The target was a thioredoxin-like fold domain-containing protein from Nitrospinota, with this sequence: MPATIVIEILTKNDCCLCDDIKEIVNRVLPDYPVKLVITDIESDPTLYEKFKERIPVLKINGIESFVYKANETTLRHKLDRLKQEVI

The starting design was a 90-residue minibinder: FILRYIEALRVLAENLDDPDVSDRTLESEAIDILKIIARRAKRRRKDPRARRARRILNRYIRIIKSMSSVTGREAKRYVNEIIREFERIQ

A model of the two together, with the target as the first chain:
Amino acid sequence: MPATIVIEILTKNDCCLCDDIKEIVNRVLPDYPVKLVITDIESDPTLYEKFKERIPVLKINGIESFVYKANETTLRHKLDRLKQEVI
Amino acid sequence: FILRYIEALRVLAENLDDPDVSDRTLESEAIDILKIIARRAKRRRKDPRARRARRILNRYIRIIKSMSSVTGREAKRYVNEIIREFERIQ
Repeated sequence: MPATIVIEILTKNDCCLCDDIKEIVNRVLPDYPVKLVITDIESDPTLYEKFKERIPVLKINGIESFVYKANETTLRHKLDRLKQEVI
Repeated sequence: FILRYIEALRVLAENLDDPDVSDRTLESEAIDILKIIARRAKRRRKDPRARRARRILNRYIRIIKSMSSVTGREAKRYVNEIIREFERIQ
């Protein structure tokens, strides 16, 4: 497969919204060529300062695509467009 | 902290301009995000800037909910208005 879509979720511990967004992503993963990366912002002071007031963040191929809450329908449409462009 | 809210609202505004997503879904997403930010601003309620931000958010939530239907483009316009109001706070 020539390209894989990278989904990165910027998270921290004790984060209900982070758990919610992970659940949505897990429902979507089987249907797309996605590599999932979970990044703990508490591991890096620079990340923590930049994101502490707006986690979770869901990035698709490096682009911040959702903050706080993802919508499964919108997520699938974004991934559908990227899947078409891979070719 | 207000800058972080602005950053989140900019991402929301970009998502509201999606022609492949129904207006009802876009409206629901907008309201959900505005409510989340309002709850986060409540945690800083001793700061008058957070109280002002929360008043702005609640006003726009009420406006959007009072309409029988709101398009994604209309929701995006309201979100951009909120961003401009927030820029005047910081």

The site centered on the target's strand from E64 to V67 and the loop residues Y68 and K69. On one side lay its charged loop residues E53 and R54, and on the other a helix bearing T73, T74, H77, K78 and R81. The binder laid its first helix across the strand and its second against Y68 and K69, while the loop between them reached the target's helix. All the structures and changes in binding that follow were computed, and none was measured.

We began with E to W at position 7 and M to Q at position 67 of the binder. Looking at this pair, the predicted binding verdict was favorable, and the variant became the incumbent, the design to build on and to beat. In the first helix, E7 had formed a salt bridge with the target's R54. Tryptophan gave that up but spread its broad ring over the target's R54, V57, E64 and V67. Binder position 67, in a loop, made no lasting contact either way, so tryptophan was the likelier cause, though it was not tested alone.

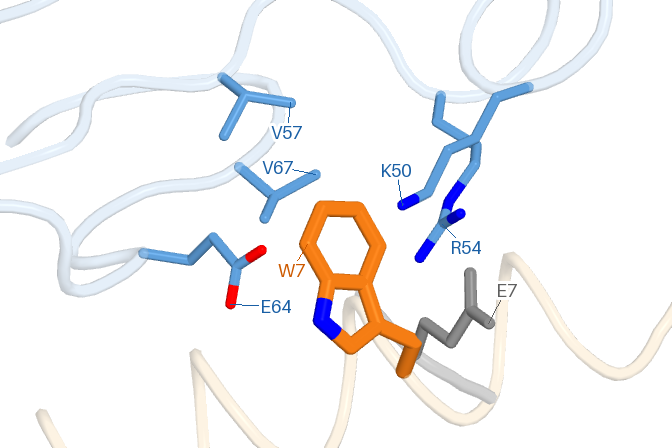
E to W at position 7, with the old side chain in gray, the new one in orange, and target residues including R54, V57, E64 and V67 in blue. Throughout, dashed lines are the polar contacts of just the one model drawn; the discussion ignores those that don't recur across predictions.

Round two brought Y to I at position 5, A to D at position 8 and I to E at position 36. With these, the modelled association seemed to deteriorate. The binder's D8 gained a salt bridge to the target's R54 and a hydrogen bond to Y68, but its W7 lost the target's V57, E64 and V67. Positions 8 and 36 both faced largely nonpolar surface, where burying a carboxylate may have cost more than the new bonds repaid.

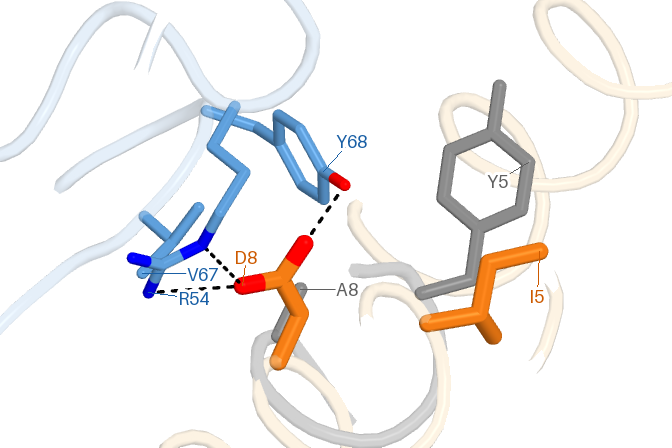
A to D at position 8 and Y to I at position 5, near the target's R54, V67 and Y68.

Next came R to H at position 4, Y to H at position 5 and R to Y at position 40. Their predicted effect on binding: unfavorable. The binder's H5 found a hydrogen bond to the target's Y68. However, position 4 lost its salt bridge to the target's E53, and position 40, in the second helix, lost its hydrogen bonds to the target backbone at E53 and I55. Either loss could have contributed.

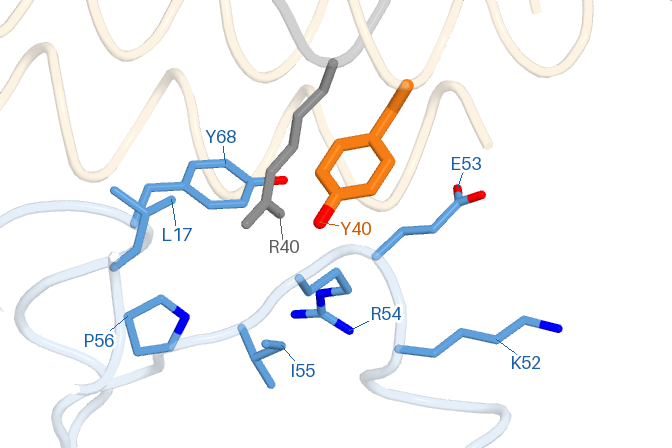
R to Y at position 40, with the target's E53, I55 and Y68.

Round four tried R to K at position 4, I to L at position 37 and R to Y at position 44. Here the computed verdict was unfavorable. The binder's K4 and L37 kept their predecessors' partners, while its loop residue 44 traded a salt bridge with the target's E53 for a hydrogen bond. That lost charge pairing was a plausible cause.

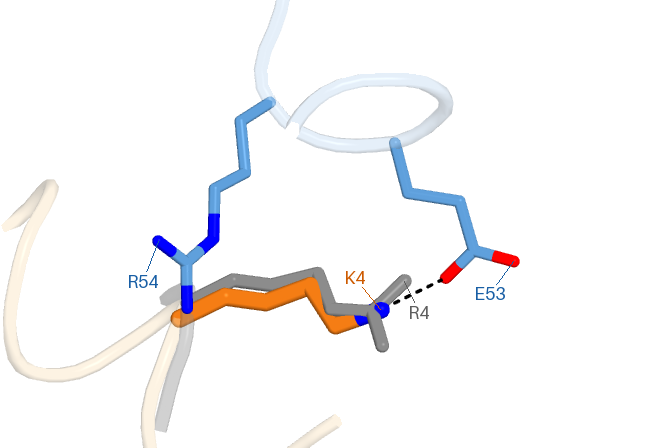
R to K at position 4, beside the target's E53 and R54.

With F to P at position 1, R to A at position 4 and I to N at position 33, the predicted association seemed to improve, and all three entered the incumbent. Position 1 had no stable contact before or after. Alanine still touched the target's E53, without the salt bridge, and N33 only grazed the target's V67 and K69, whereas isoleucine had rested against Y68 and K69. Elsewhere, the binder's D18 gained a salt bridge to the target's R81 and its T25 met T73, though other contacts were lost. The binder may have settled differently, as the local contacts did not explain the gain.

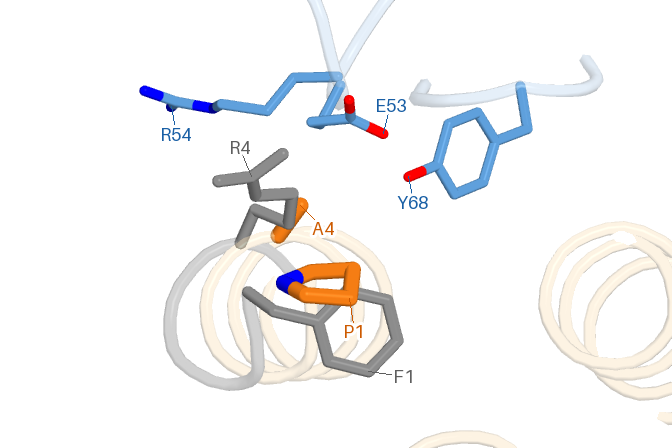
R to A at position 4 and F to P at position 1, with the target's E53, R54 and Y68.

Round six combined E to N at position 29, N to Q at position 33 and R to H at position 44. The predicted effect: essentially none, so the incumbent stayed. The longer Q33 reached the target backbone at V67 with a hydrogen bond. Meanwhile position 29 lost its hydrogen bond to the target's T74, and H44 offered the target's E53 a hydrogen bond in place of a salt bridge. Gains and losses may have cancelled.

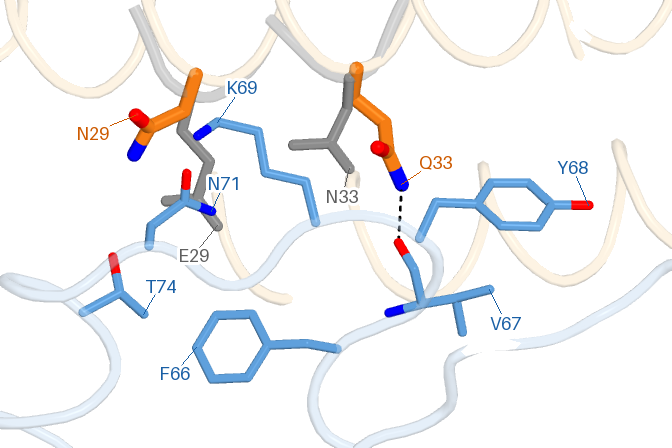
E to N at position 29 and N to Q at position 33, near the target's V67, Y68, N71 and T74.

Looking at A to F at position 8, D to Y at position 18 and D to E at position 32, the predicted verdict was strongly unfavorable. The binder could not be placed reliably, leaving no new contacts to read. In the incumbent, A8 had nestled against the target's V67 and Y68, and D18 had paired with the target's R81. Crowding by phenylalanine and the loss of that charge pair were both reasonable suspects.

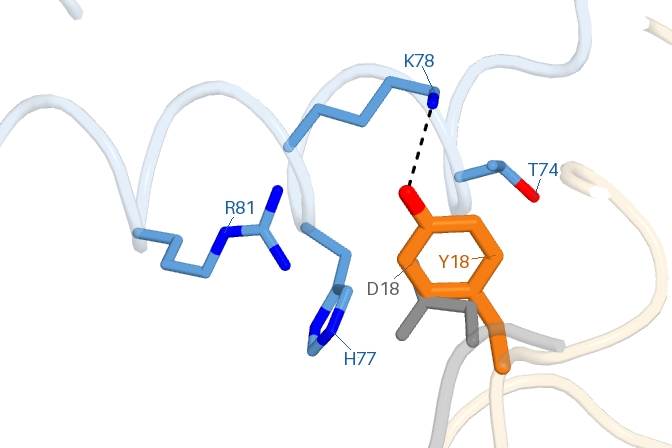
D to Y at position 18, with the target's T74, H77, K78 and R81.

Round eight made the substitutions W to P at position 7 and N to G at position 33. With them, the modelled association seemed to weaken. Of tryptophan's target partners, proline kept only R54, and glycine had no persistent contact. Both residues also tend to destabilize helices, and one landed in each of the binding helices.

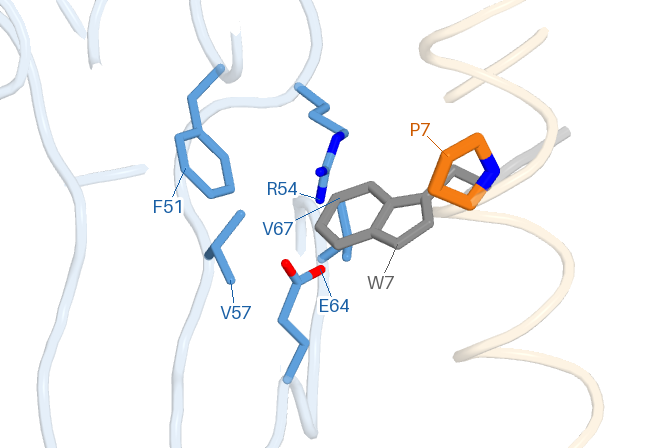
W to P at position 7, facing the target's R54, V57, E64 and V67.

Then came A to L at position 4 and R to E at position 40. The computed effect on binding: strongly unfavorable. Leucine added contact with the target's R54. Glutamate stayed against the target's Y68 but lost arginine's hydrogen bond to the backbone of E53. A negative charge near that acidic residue may have been costly, and so may the extra bulk at position 4.

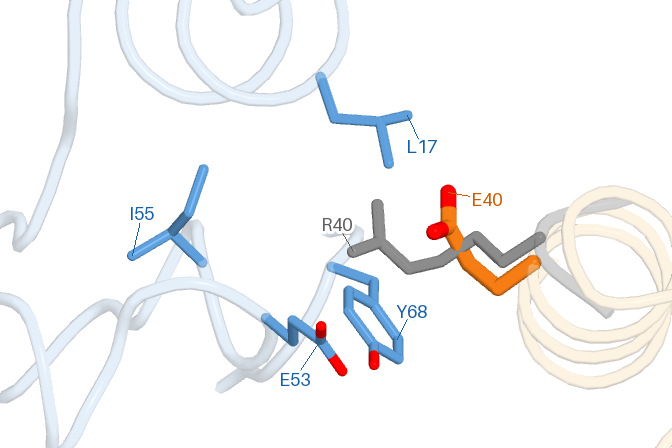
R to E at position 40, among the target's L17, E53, I55 and Y68.

Round ten paired W to E at position 7 with R to L at position 40. The predicted binding verdict was favorable, and both were carried forward. The binder's E7 recovered its original salt bridge to the target's R54, at the expense of tryptophan's wider footprint. Leucine lost the backbone hydrogen bond, just as glutamate had, but offered the target's Y68 a nonpolar neighbor. That bond was evidently dispensable. Since tryptophan had been part of an earlier gain, leucine may have driven this one, but the two substitutions were not separated.

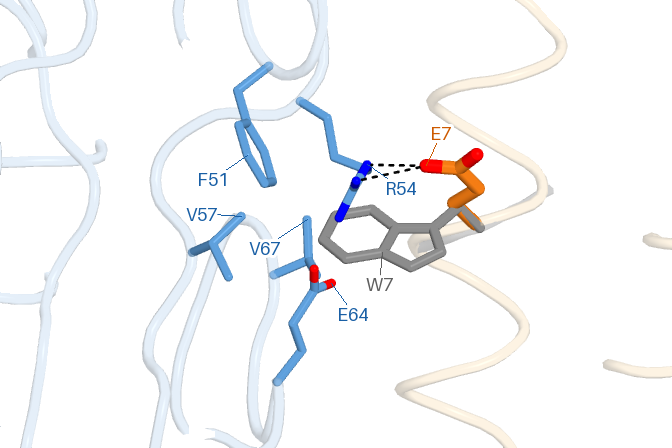
W to E at position 7, with the target's R54, V57, E64 and V67.

With E to I at position 7, D to L at position 32 and L to N at position 40, the predicted association seemed to deteriorate. Isoleucine touched the target's R54 but could not pair with its charge, and L32 put a nonpolar group by the target's K69. The polar N40 only brushed the target's E53 and Y68. Each looked like a poorer chemical match.

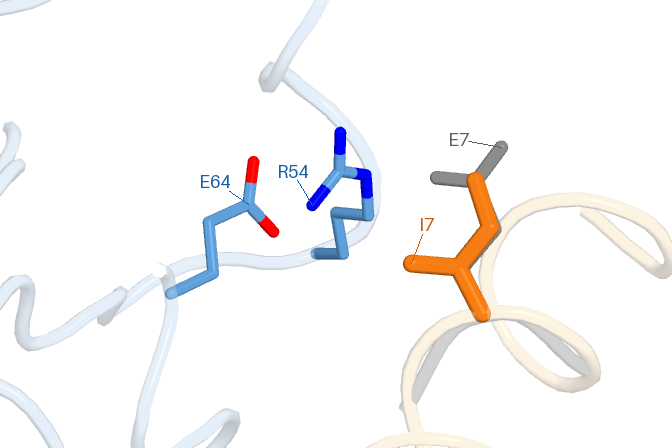
E to I at position 7, beside the target's R54 and E64.

Round twelve tried A to W at position 4 and I to M at position 37. The modelled effect on binding: unfavorable. Tryptophan added contact with the target's K52 and a hydrogen bond to the backbone of K50, while methionine stayed on the target's Y68. These contacts did not account for the decline, although it fitted a preference for a small residue at position 4.

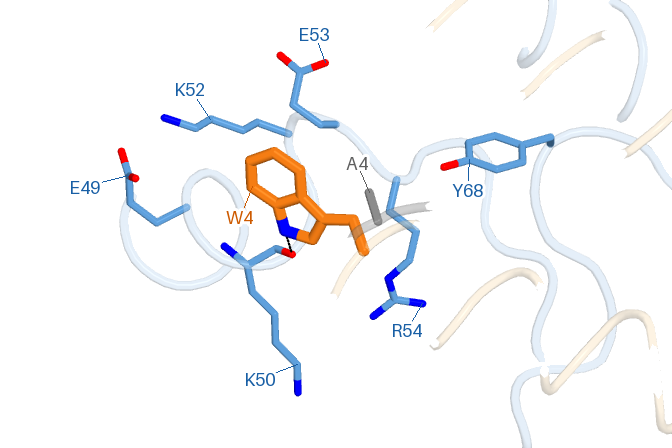
A to W at position 4, near the target's K50, K52, E53 and R54.

Looking at V to W at position 11 and T to Q at position 25, the computed verdict was strongly unfavorable. The binder's V11 had sat along the target strand from E64 to V67. Tryptophan, for all its size, lost F66 and V67, while Q25 kept threonine's contact with the target's T73. The likeliest reading was that the large ring could not fit where valine had.

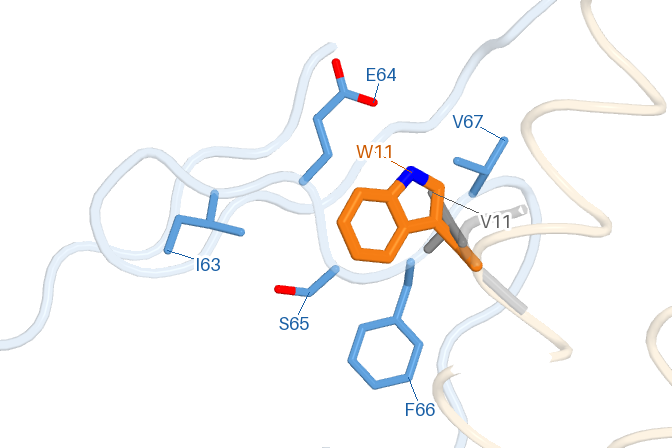
V to W at position 11, against the target's I63 through V67.

Round fourteen brought A to Q at position 4, V to I at position 11 and N to Q at position 15. With these, the modelled association seemed to worsen. Isoleucine preserved the strand contacts, and Q4 added hydrogen bonds to the target backbone. But the binder's N15 had bonded to the target's K78 and the backbone of S65, and glutamine, one carbon longer, lost those bonds and leaned on F66 instead. Asparagine's reach may have mattered.

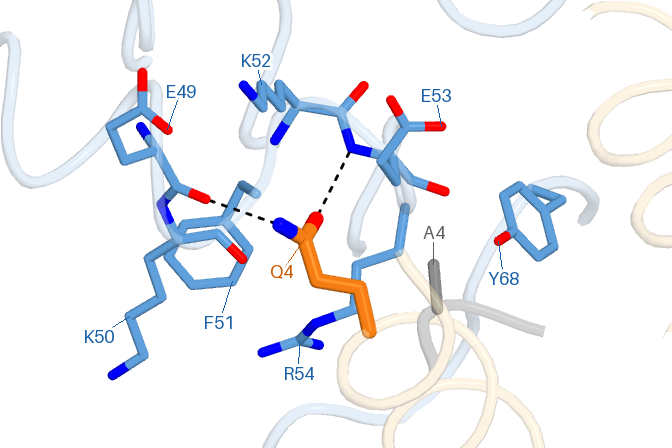
A to Q at position 4, with the target's E49 through R54.

Next were T to H at position 25 and L to V at position 40. The predicted effect: about neutral, and the incumbent stood. Histidine kept the contact with the target's T73, and valine the one with its Y68. This suggested that another aliphatic side chain could serve at position 40.

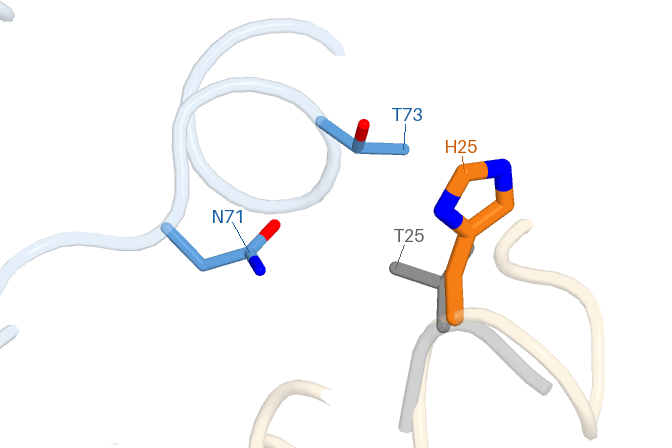
T to H at position 25, beside the target's N71 and T73.

For D to H at position 18, E to D at position 29 and D to P at position 32, the predicted verdict was unfavorable. Histidine reduced the salt bridge with the target's R81 to a hydrogen bond, and the shorter D29 no longer bonded to the target's T74. Proline still touched the target's K69 but may have strained the binder's second helix.

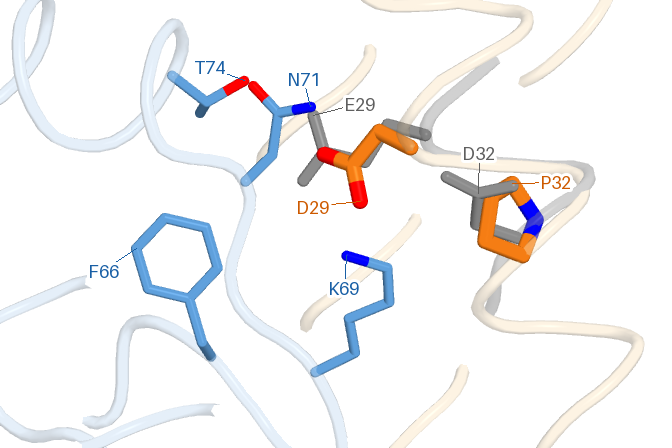
E to D at position 29 and D to P at position 32, near the target's K69, N71 and T74.

With P to V at position 1 and Y to F at position 5, the computed association seemed to deteriorate. The old residues had only skimmed the target. Valine now made a hydrogen bond from its backbone to the target's E53, and phenylalanine settled against the target's Y68. The contacts looked richer and did not explain the result.

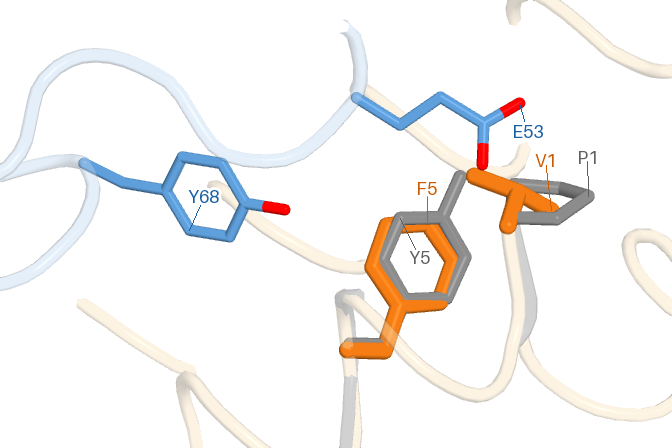
P to V at position 1 and Y to F at position 5, with the target's E53 and Y68.

Round eighteen combined A to M at position 8, T to H at position 25 and E to H at position 29. The predicted effect on binding: strongly unfavorable. No trustworthy arrangement of the complex emerged. The binder's H25 had been tolerated earlier, so suspicion fell on methionine crowding the target's V67 and Y68, or on removing the glutamate that had bonded to its T74.

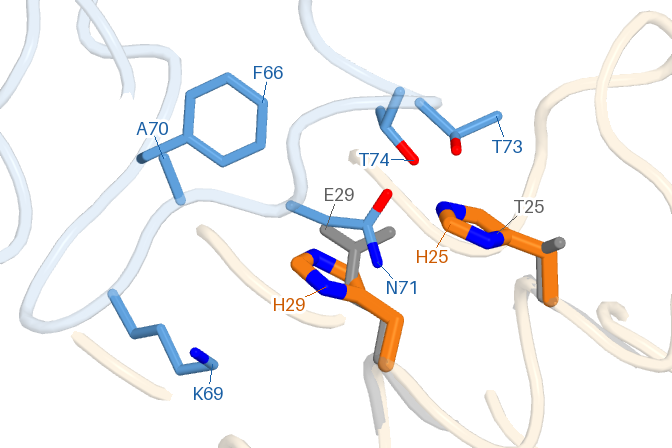
E to H at position 29 and T to H at position 25, laid onto the incumbent's pose near the target's N71, T73 and T74.

The best design overall was therefore the incumbent from round ten: PILAYIEALRVLAENLDDPDVSDRTLESEAIDNLKIIARLAKRRRKDPRARRARRILNRYIRIIKSQSSVTGREAKRYVNEIIREFERIQ

It differed from the start by carrying P1, A4, N33, L40 and Q67, with position 7 back at glutamate. It was predicted to bind far better than the starting design, and its interface was modelled with confidence.

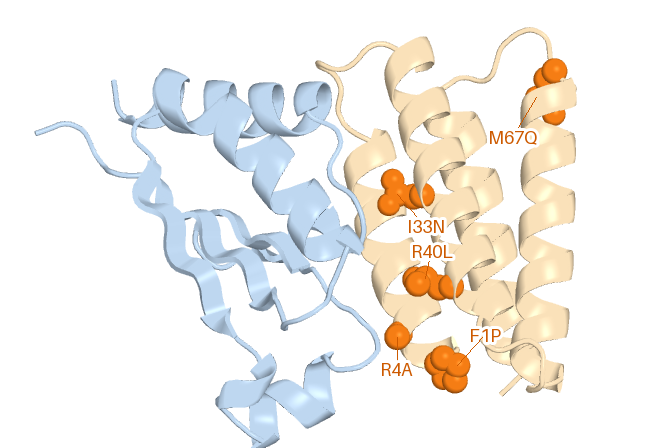
The whole final complex, with the target in pale blue, the binder in pale orange and the side chains that differ from the start as orange spheres.

So what did this target want from a binder? Substitutions always came in groups, so the answer was an inference. At the center, the predictions favored compact nonpolar side chains: alanine at position 8 and valine at 11 against the target strand, with isoleucines at 36 and 37 and leucine or valine at 40 around the target's Y68. They also favored alanine at position 4, while position 7 could meet the target's R54 with either glutamate or tryptophan.

Around that center, they favored polar partners of suitable charge and length: the binder's N15 for the target's S65 and K78, its D18 and the unvaried D20 for R81, its E29 for T74, and its R44 for E53. They went against designs with bulk at positions 4, 8 or 11, acidic residues at 8, 36 or 40, or proline within the binding helices. Added contacts alone were a poor guide to predicted binding.